# Fitting a minibinder to a DinB-like protein

An arginine sits between a proline and a glycine in a surface loop of a DinB-like domain-containing protein from Gemmatimonadota. It offers a partner both a positive charge and polar backbone atoms, close to a helix rich in hydrophobic side chains. This loop and helix form the site for a 68-residue minibinder.

Target sequence: MKTLLEPADLESALERIARIRPDTPRRWGRMTPHGMVCHLTDAFLGCLGDRPIPDHSTLLGRTAMRFVAATVPMPWPRGVATVAEADQEKSGTQPGDFAEDVQKLREVTEAFVSRLDPETMRHPIFGRMSRAQWGRWGYRHIDHHARQFGL

Starting binder: SEYKEIFEGMFGDFKNATDDEKRQVVRQLERIHAAYKAASGPDDEDNQMFIKVLLVLIAAIEAVLASQ

In silico complex, binder last:
């Protein structure tokens, strides 16, 4: 199973997402290419604690949905990011220069891996996760949006 | 094995939940399952796999409830 904790998987995920262009067509949802870049950056910053995100976790989130998101060996279904897409419209990260924002996403993703600490990190939906679950979640989140844009 | 890891991952937070809380999770999963089944075409392989996973999770939780 792929994980950001493996250097080859991290490189592959970042190379896929780096192919994004301002005019890349999406396959589903309402997110723009630039919006997706900012969304992924905000998600990783939120998990690191660098961007405040309210705790929305419930028993469903901390059990069944966490298990699906970070353990079941399948791509995420469409529609799982509906709340995240709405949050992008209210995002703290404002779109700036597209190329710089793509580079920022790379840097933040690398920081997520290097600073990963299961003792302090909390997912706003899934709550506490193990190091292995965080690595799988991180890869799958990038993969999901890469698929959203055909990357 | 892989099946044991799957159940342990799911049941960690679950073992401290009441039966009513577990039944609420089943109802929530049933609503999600119904929504995805209604909205997903047969060619959406990712959503079709998710639909099957939801049924397995529902059945597993119901088996836990029945064993109590």
């Amino acid at each position: 199973m792929k994980t950001l904790l493996e250097p080859a998987d991290l490189e592959s995920a970042l190379e896929r997402i780096a192919r994004i262009r301002p005019d890349t067509p999406r396959r589903w949802g309402r997110m723009t290419p630039h919006g997706m870049v900012c969304h992924l950056t905000d998600a990783f910053l939120g998990c690191l604690g660098d961007r405040p995100i309210p705790d929305h976790s419930t028993l469903l989130g901390r059990t069944a949905m966490r298990f699906v998101a970070a353990t079941v060996p399948m791509p995420w279904p469409r529609g799982v990011a509906t709340v995240a897409e709405a949050d992008q419209e209210k995002s703290g990260t404002q779109p700036g220069d597209f190329a710089e924002d793509v580079q920022k996403l790379r840097e933040v993703t690398e920081a997520f891996v290097s600073r990963l600490d299961p003792e302090t990190m909390r997912h706003p939906i899934f709550g506490r996760m193990s190091r292995a679950q965080w690595g799988r979640w991180g890869y799958r989140h990038i993969d999901h949006h890469a698929r959203q844009f055909g990357l | 094995s892989e099946y044991k890891e799957i159940f342990e991952g799911m049941f960690g937070d679950f073992k401290n939940a009441t039966d009513d809380e577990k039944r609420q999770v089943v109802r929530q999963l049933e609503r999600i399952h119904a929504a995805y089944k209604a909205a997903s075409g047969p060619d959406d392989e990712d959503n079709q796999m998710f639909i099957k996973v939801l049924l397995v999770l529902i059945a597993a939780i119901e088996a836990v409830l029945a064993s109590q």

All structures and outcomes here are computed predictions, and real binding may differ.

At the start, the binder's Tyr36, Asp44 and Asn47 gather around that target arginine, Arg78. Binder residues including Phe14, Leu29, Phe50 and Leu57 cover the target helix from Leu59 to Val68. Each candidate mutates the best design so far and is compared with it, and mutations carry forward only where stated.

## The binder's first and third helices

Would Phe7→His make a stronger or a weaker candidate? Prediction: neither; it seems equivalent. Neither side chain at this first-helix position keeps a contact with the target, which probably explains why a more polar ring makes little difference.

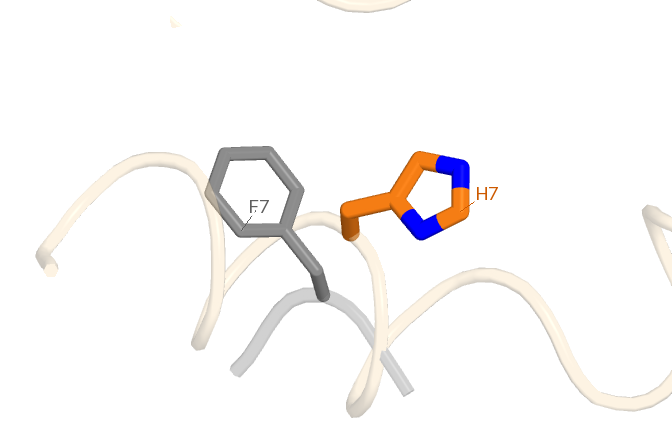
Phe7→His, with no target residue near enough to draw; close-ups show the old side chain in gray, the new one in orange and target residues in blue. Here and below, any dashes link polar atoms that lie close in one sampled model; the text follows the consensus of the predictions, so the two can differ.

Is the Phe50→Tyr variant a weaker or stronger partner? Prediction: weaker, it appears. Either ring reaches from the third helix to the target's Val68 and Pro77, and the binder's Tyr36 even gains contact with target Val80. The added hydroxyl may be costly to bury among such nonpolar neighbors.

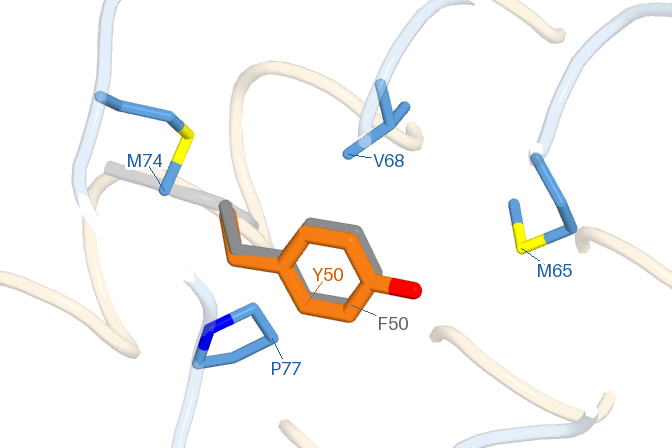
Phe50→Tyr among the target's Met65, Val68, Met74 and Pro77.

Does Met49→Leu + Leu57→Phe lose affinity? Prediction: yes, a great deal. In the third helix, Leu49 still meets the target's Met74, while Phe57 touches target Ala64 as well as Phe67. However, the binder's Met10 leaves Phe67, and its Asp44 loses a salt bridge to target Arg78. The larger ring may crowd the interface, though either mutation could be responsible.

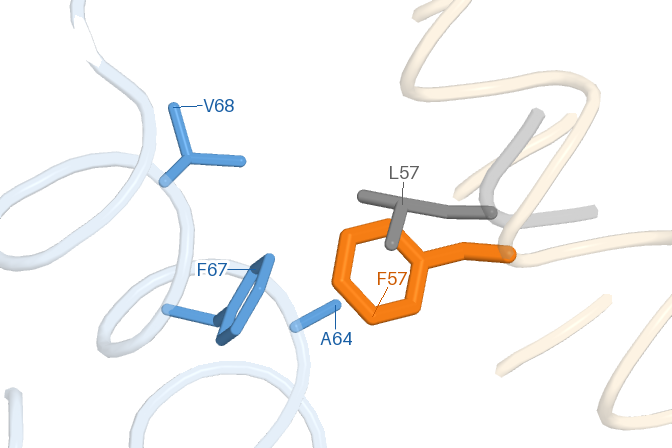
Leu57→Phe beside the target's Ala64, Phe67 and Val68.

## Around the target's arginine loop

Would Asp46→Glu strengthen or weaken binding? Prediction: neither, it seems. This residue, early in the third helix, keeps its contact with the target's Pro75, and the longer side chain adds salt bridges to target Arg78 and Arg147. Exposed charge pairs often gain little over contact with water, which may be the case here.

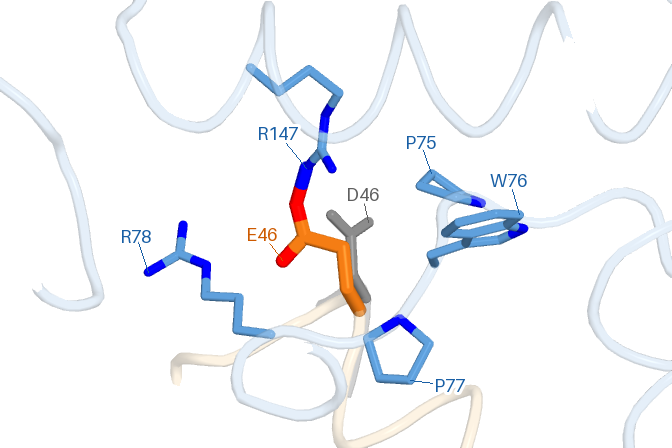
Asp46→Glu with the target's Pro75, Trp76, Pro77, Arg78 and Arg147.

Is Ile6→Phe + Tyr36→Gly a weaker or stronger partner? Prediction: much weaker, it appears. Phe6 gives the first helix a new contact with target Phe67. In the second helix, glycine gives up tyrosine's contact with target Pro77 and its hydrogen bond to the Arg78 backbone. The binder shifts, and its Asp44 and Asn47 also lose their bonds to Arg78. Replacing a large ring with a residue that destabilizes helices is the likelier cause, but the mutations are not tested separately.

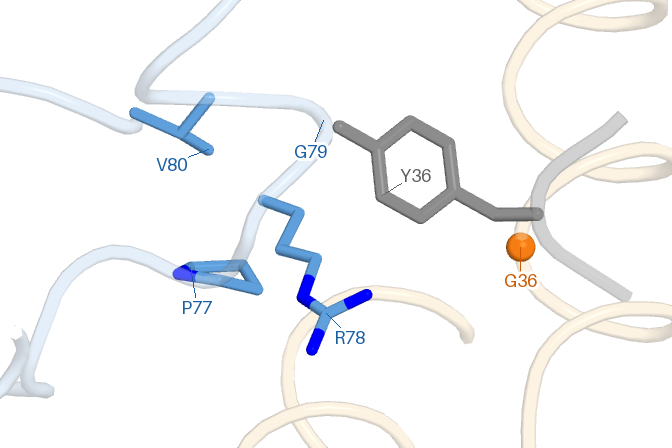
Tyr36→Gly beside the target loop from Pro77 to Val80.

Does Tyr36→Trp + Asp46→Pro lose affinity? Prediction: no, it gains affinity, and both mutations enter the best design so far. Trp36 keeps the hydrogen bond to the target's Arg78 backbone and lies against Gly79 and Val80 instead of Pro77. Pro46 touches target Pro75, as aspartate did. The broad indole may cover the loop better, and proline may stiffen the start of the third helix, but neither can take sole credit.

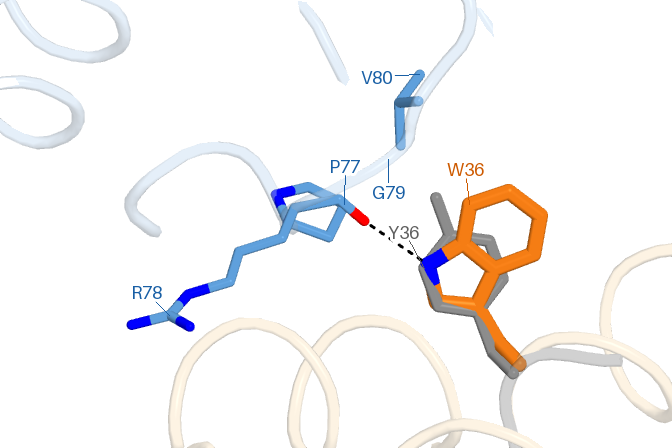
Tyr36→Trp with the target's Pro77, Arg78, Gly79 and Val80.

## The interface rim and the loop's backbone

Would Gln28→Glu make a stronger or a weaker candidate? Prediction: it seems equivalent. Both side chains lean from the second helix onto the target's Leu60. They are similar in shape, and this contact appears indifferent to the added charge.

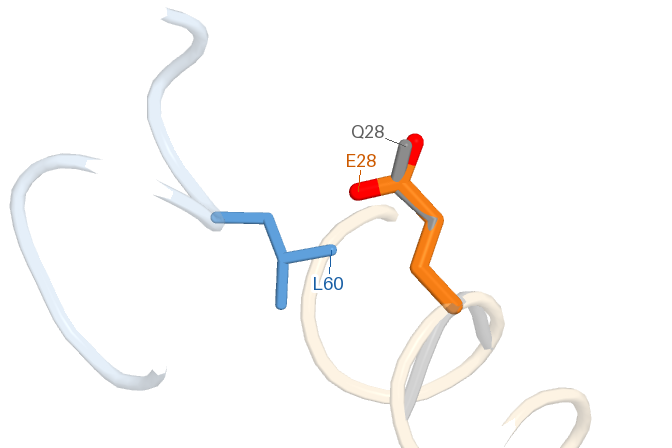
Gln28→Glu next to the target's Leu60.

Is the Asn47→Ser variant a weaker or stronger partner? Prediction: far weaker, it appears. Asparagine in the third helix rests against the target's Pro77 and hydrogen-bonds to the Arg78 backbone. Serine only grazes these residues, and the binder's Asp44 salt bridge disappears too. Although polar, serine is probably too short for the job.

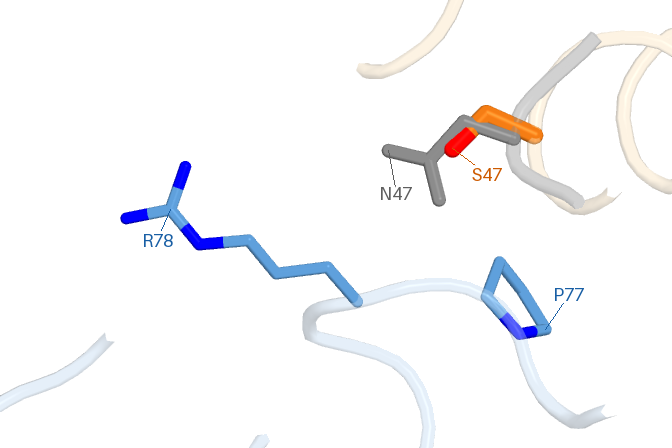
Asn47→Ser facing the target's Pro77 and Arg78.

Does Lys15→Pro cost affinity? Prediction: no, affinity is preserved. This binder loop position has no lasting target contact with either residue. Elsewhere, binder Ala17 picks up target Leu59 and binder Asp44 settles against target Arg78, with no evident benefit.

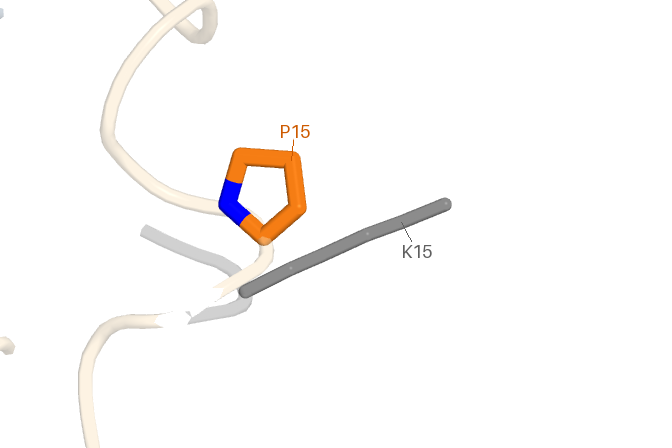
Lys15→Pro, with no target residue close enough to show.

Would Gln28→Glu + Gly41→Pro bind more strongly or more weakly? Prediction: about the same, it seems. Glu28 retains the contact with target Leu60, and position 41, in a binder loop, stays clear of the target before and after. That loop seems to tolerate a more rigid residue.

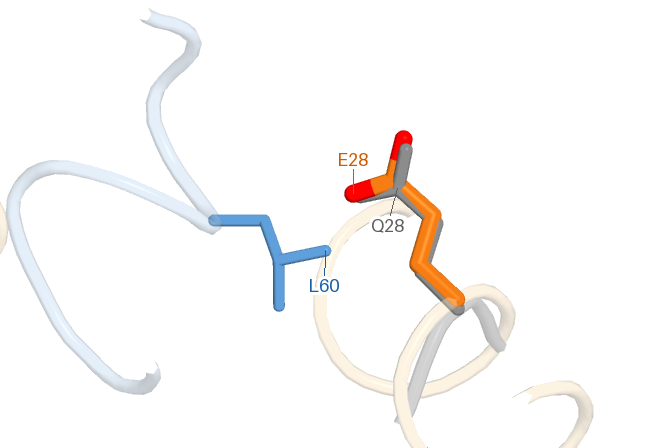
The Gln28→Glu mutation of this pair, beside the target's Leu60.

Is the Trp36→Met variant a weaker or stronger partner? Prediction: weaker, it appears. Methionine still reaches the target's Val80 but loses Gly79 and the hydrogen bond to the Arg78 backbone. It has neither a flat ring nor a side-chain hydrogen-bond donor, suggesting that hydrophobicity alone is not enough here.

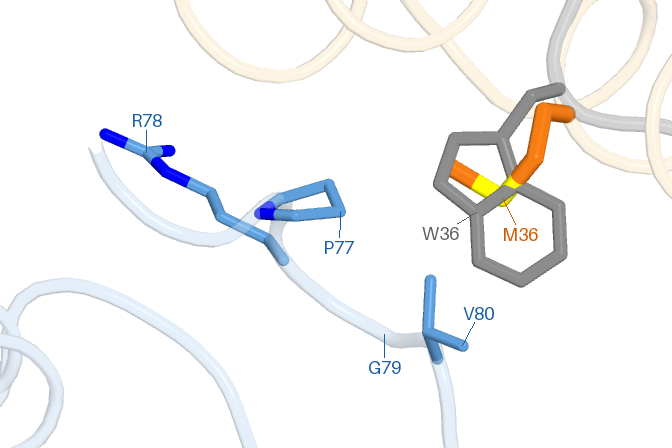
Trp36→Met against the target loop from Pro77 to Val80.

Does Asn47→Arg lose affinity? Prediction: yes, the loss is large. Arginine only brushes target Pro77 and lacks asparagine's bond to the Arg78 backbone. The binder's Trp36 and Asp44 lose their polar links to Arg78 as well. A long, positive side chain probably fits badly beside the target's own arginine.

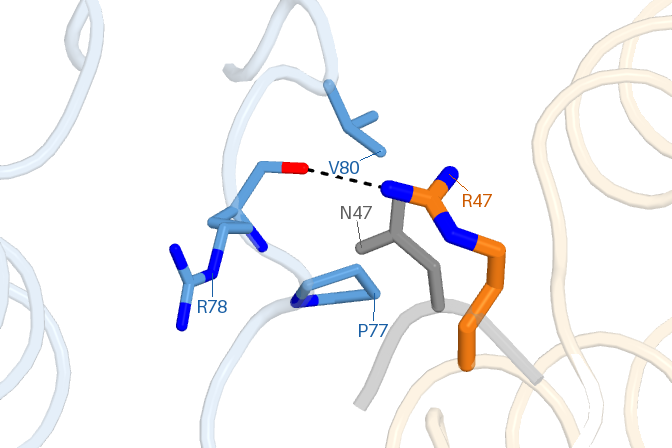
Asn47→Arg near the target's Pro77, Arg78 and Val80.

Would Ile32→Lys + Asn47→Asp make a stronger or a weaker candidate? Prediction: weaker, it seems. In the second helix, Ile32 only skims target Leu60, whereas lysine lies against target Met65. Asp47 preserves asparagine's contacts with target Pro77 and the Arg78 backbone, but the binder's Trp36 loses its hydrogen bond. Either new charge could be costly to shield from water, and the pair leaves open which matters more.

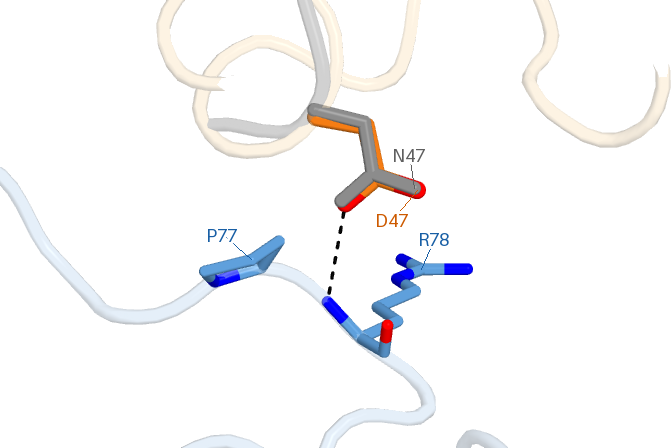
Asn47→Asp beside the target's Pro77 and Arg78.

## Along the target's hydrophobic helix

Is the Phe14→Asn variant a weaker or stronger partner? Prediction: stronger, it appears, and it becomes the best design so far. From the loop after the binder's first helix, asparagine touches the target's Leu59 and Thr63, just as phenylalanine did. The binder's Met10 now also reaches target Ala64. A smaller residue that suits turns may let the first helix settle more snugly.

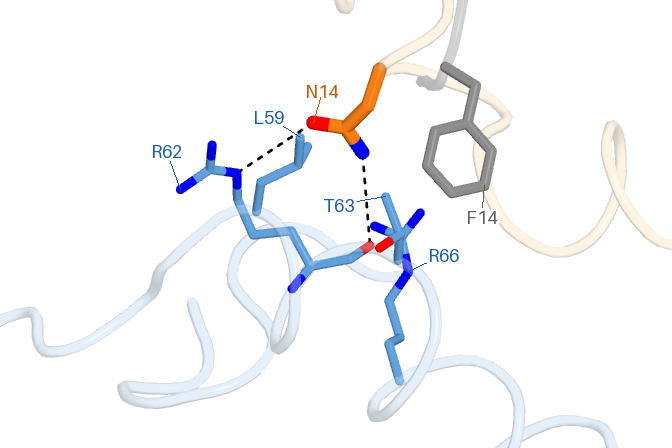
Phe14→Asn, with the old binder laid onto the new pose, near the target's Leu59, Arg62, Thr63 and Arg66.

Does Met10→Thr + Trp36→Ile lose affinity? Prediction: yes, affinity is lost. Threonine keeps methionine's contacts with the target's Thr63, Ala64 and Phe67. Isoleucine hardly reaches target Arg78, giving up the backbone hydrogen bond and the Gly79 contact. This echoes Trp36→Met, although the smaller residue at position 10 may contribute.

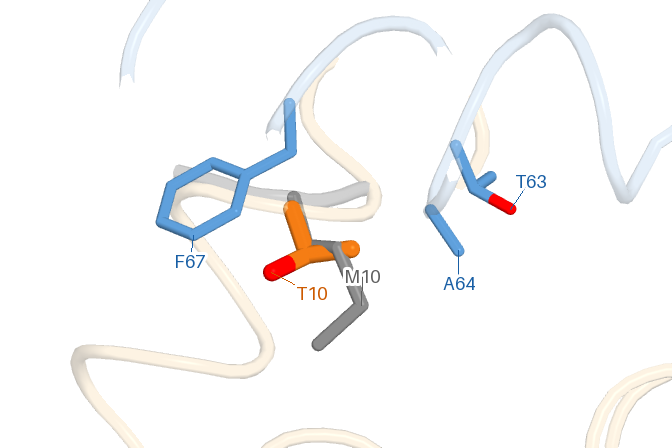
Met10→Thr facing the target's Thr63, Ala64 and Phe67.

Would Gln28→Glu strengthen or weaken binding with the binder's Asn14 in place? Prediction: neither, it seems. The contact with target Leu60 again survives, so amide and acid look interchangeable in this setting too.

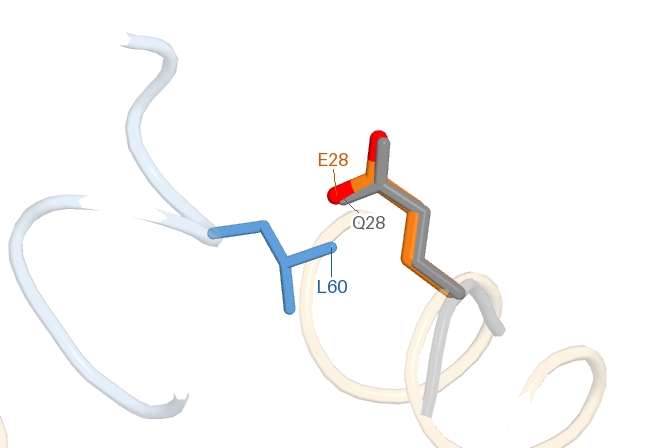
Gln28→Glu alongside the target's Leu60.

Is Glu21→Met + Leu57→Arg a weaker or stronger partner? Prediction: much weaker, it appears. Position 21, in the second helix, touches target Leu59 either way. Arg57 keeps target Phe67 but loses Ala64. The binder's Val53 gains contacts, while its Met10 leaves target Thr63 and its Trp36 loses the backbone hydrogen bond. A charge pressed into a hydrophobic patch is a plausible cause, though it is not tested alone.

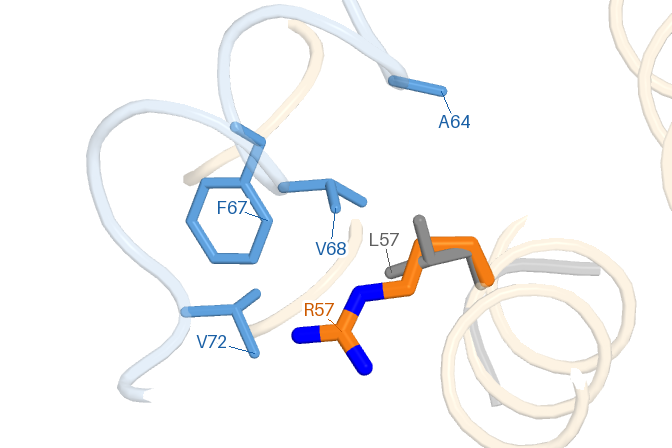
Leu57→Arg among the target's Ala64, Phe67, Val68 and Val72.

Does Leu29→Phe + Pro46→Asp cost affinity? Prediction: yes, a lot. Phe29, in the second helix, adds target Met65 to leucine's contacts with Leu60 and Ala64. Asp46 keeps target Pro75 and forms a salt bridge with Arg147. Meanwhile, binder Met10 loses target Thr63 and binder Leu57 loses target Ala64. The ring may wedge the helices apart, and removing the proline may also hurt.

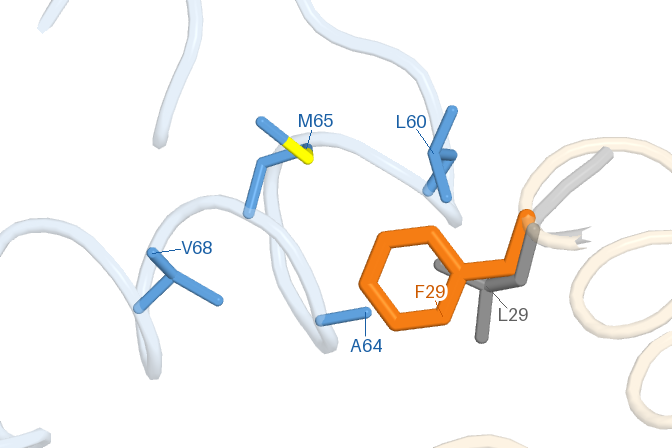
Leu29→Phe with the target's Leu60, Ala64, Met65 and Val68.

Would Leu29→Met + Phe50→Leu make a stronger or a weaker candidate? Prediction: weaker, it seems. Met29 holds target Ala64 but lets go of Leu60, while Leu50 still meets target Val68 and Pro77. The binder's Trp36 trades its hydrogen bond for contact with Pro77, and its Leu57 leaves Ala64. Both replacements are hydrophobic, so shape probably matters at one or both positions.

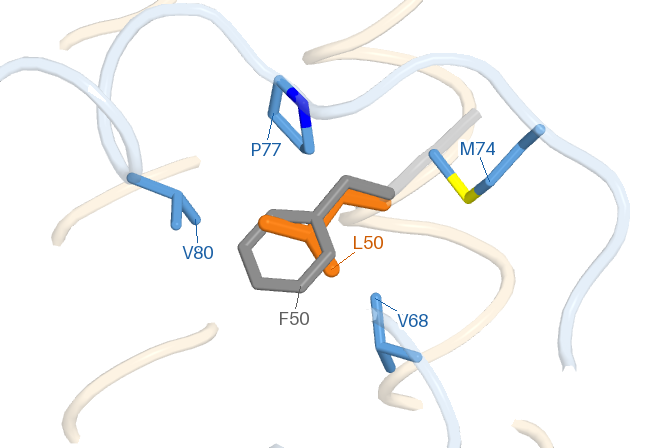
Phe50→Leu among the target's Val68, Met74, Pro77 and Val80.

## The whole interface

The best design overall carries Phe14→Asn + Tyr36→Trp + Asp46→Pro. It is predicted to be a far better binder than the starting design, and its interface is modelled with confidence.

Final binder: SEYKEIFEGMFGDNKNATDDEKRQVVRQLERIHAAWKAASGPDDEPNQMFIKVLLVLIAAIEAVLASQ

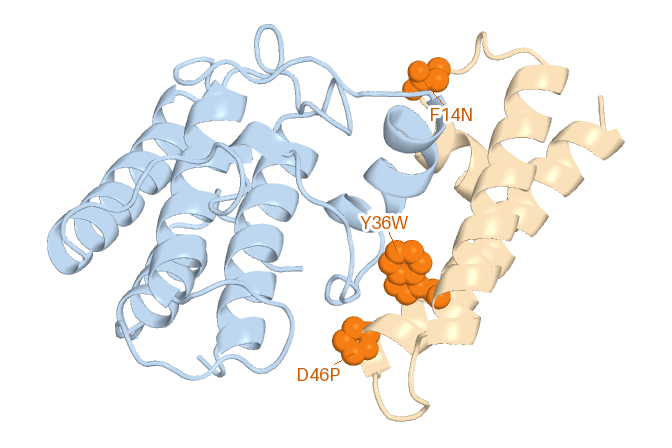
The final complex, with the target in pale blue, the binder in pale orange and side chains that differ from the start as orange spheres.

At the target's loop, the predictions favor side chains that can hydrogen-bond to the Arg78 backbone. The binder's Asn47 does this at a length that serine and arginine fail to match, and its Trp36 combines a donor with a broad ring over target Gly79. Binder Asp44 supplies a salt bridge to Arg78, while Pro46, favored together with Trp36, rests against target Pro75.

Along the target's helix, the predictions favor closely fitted hydrophobic residues, with the binder's Met10, Leu29, Phe50 and Leu57 retained and a small, polar asparagine at position 14. Of those hydrophobic positions, only 50 is mutated alone, and there phenylalanine is preferred to tyrosine. Binder positions 7, 15, 28 and 41 tolerate the replacements tried, and extra salt bridges from position 46 bring no predicted gain.

The changes to avoid, according to the predictions, are removing the ring at binder position 36, changing the reach of 47 and adding a hydroxyl at 50. Paired mutations also suggest caution with extra bulk at 29 or 57 and with new charges facing the hydrophobic helix.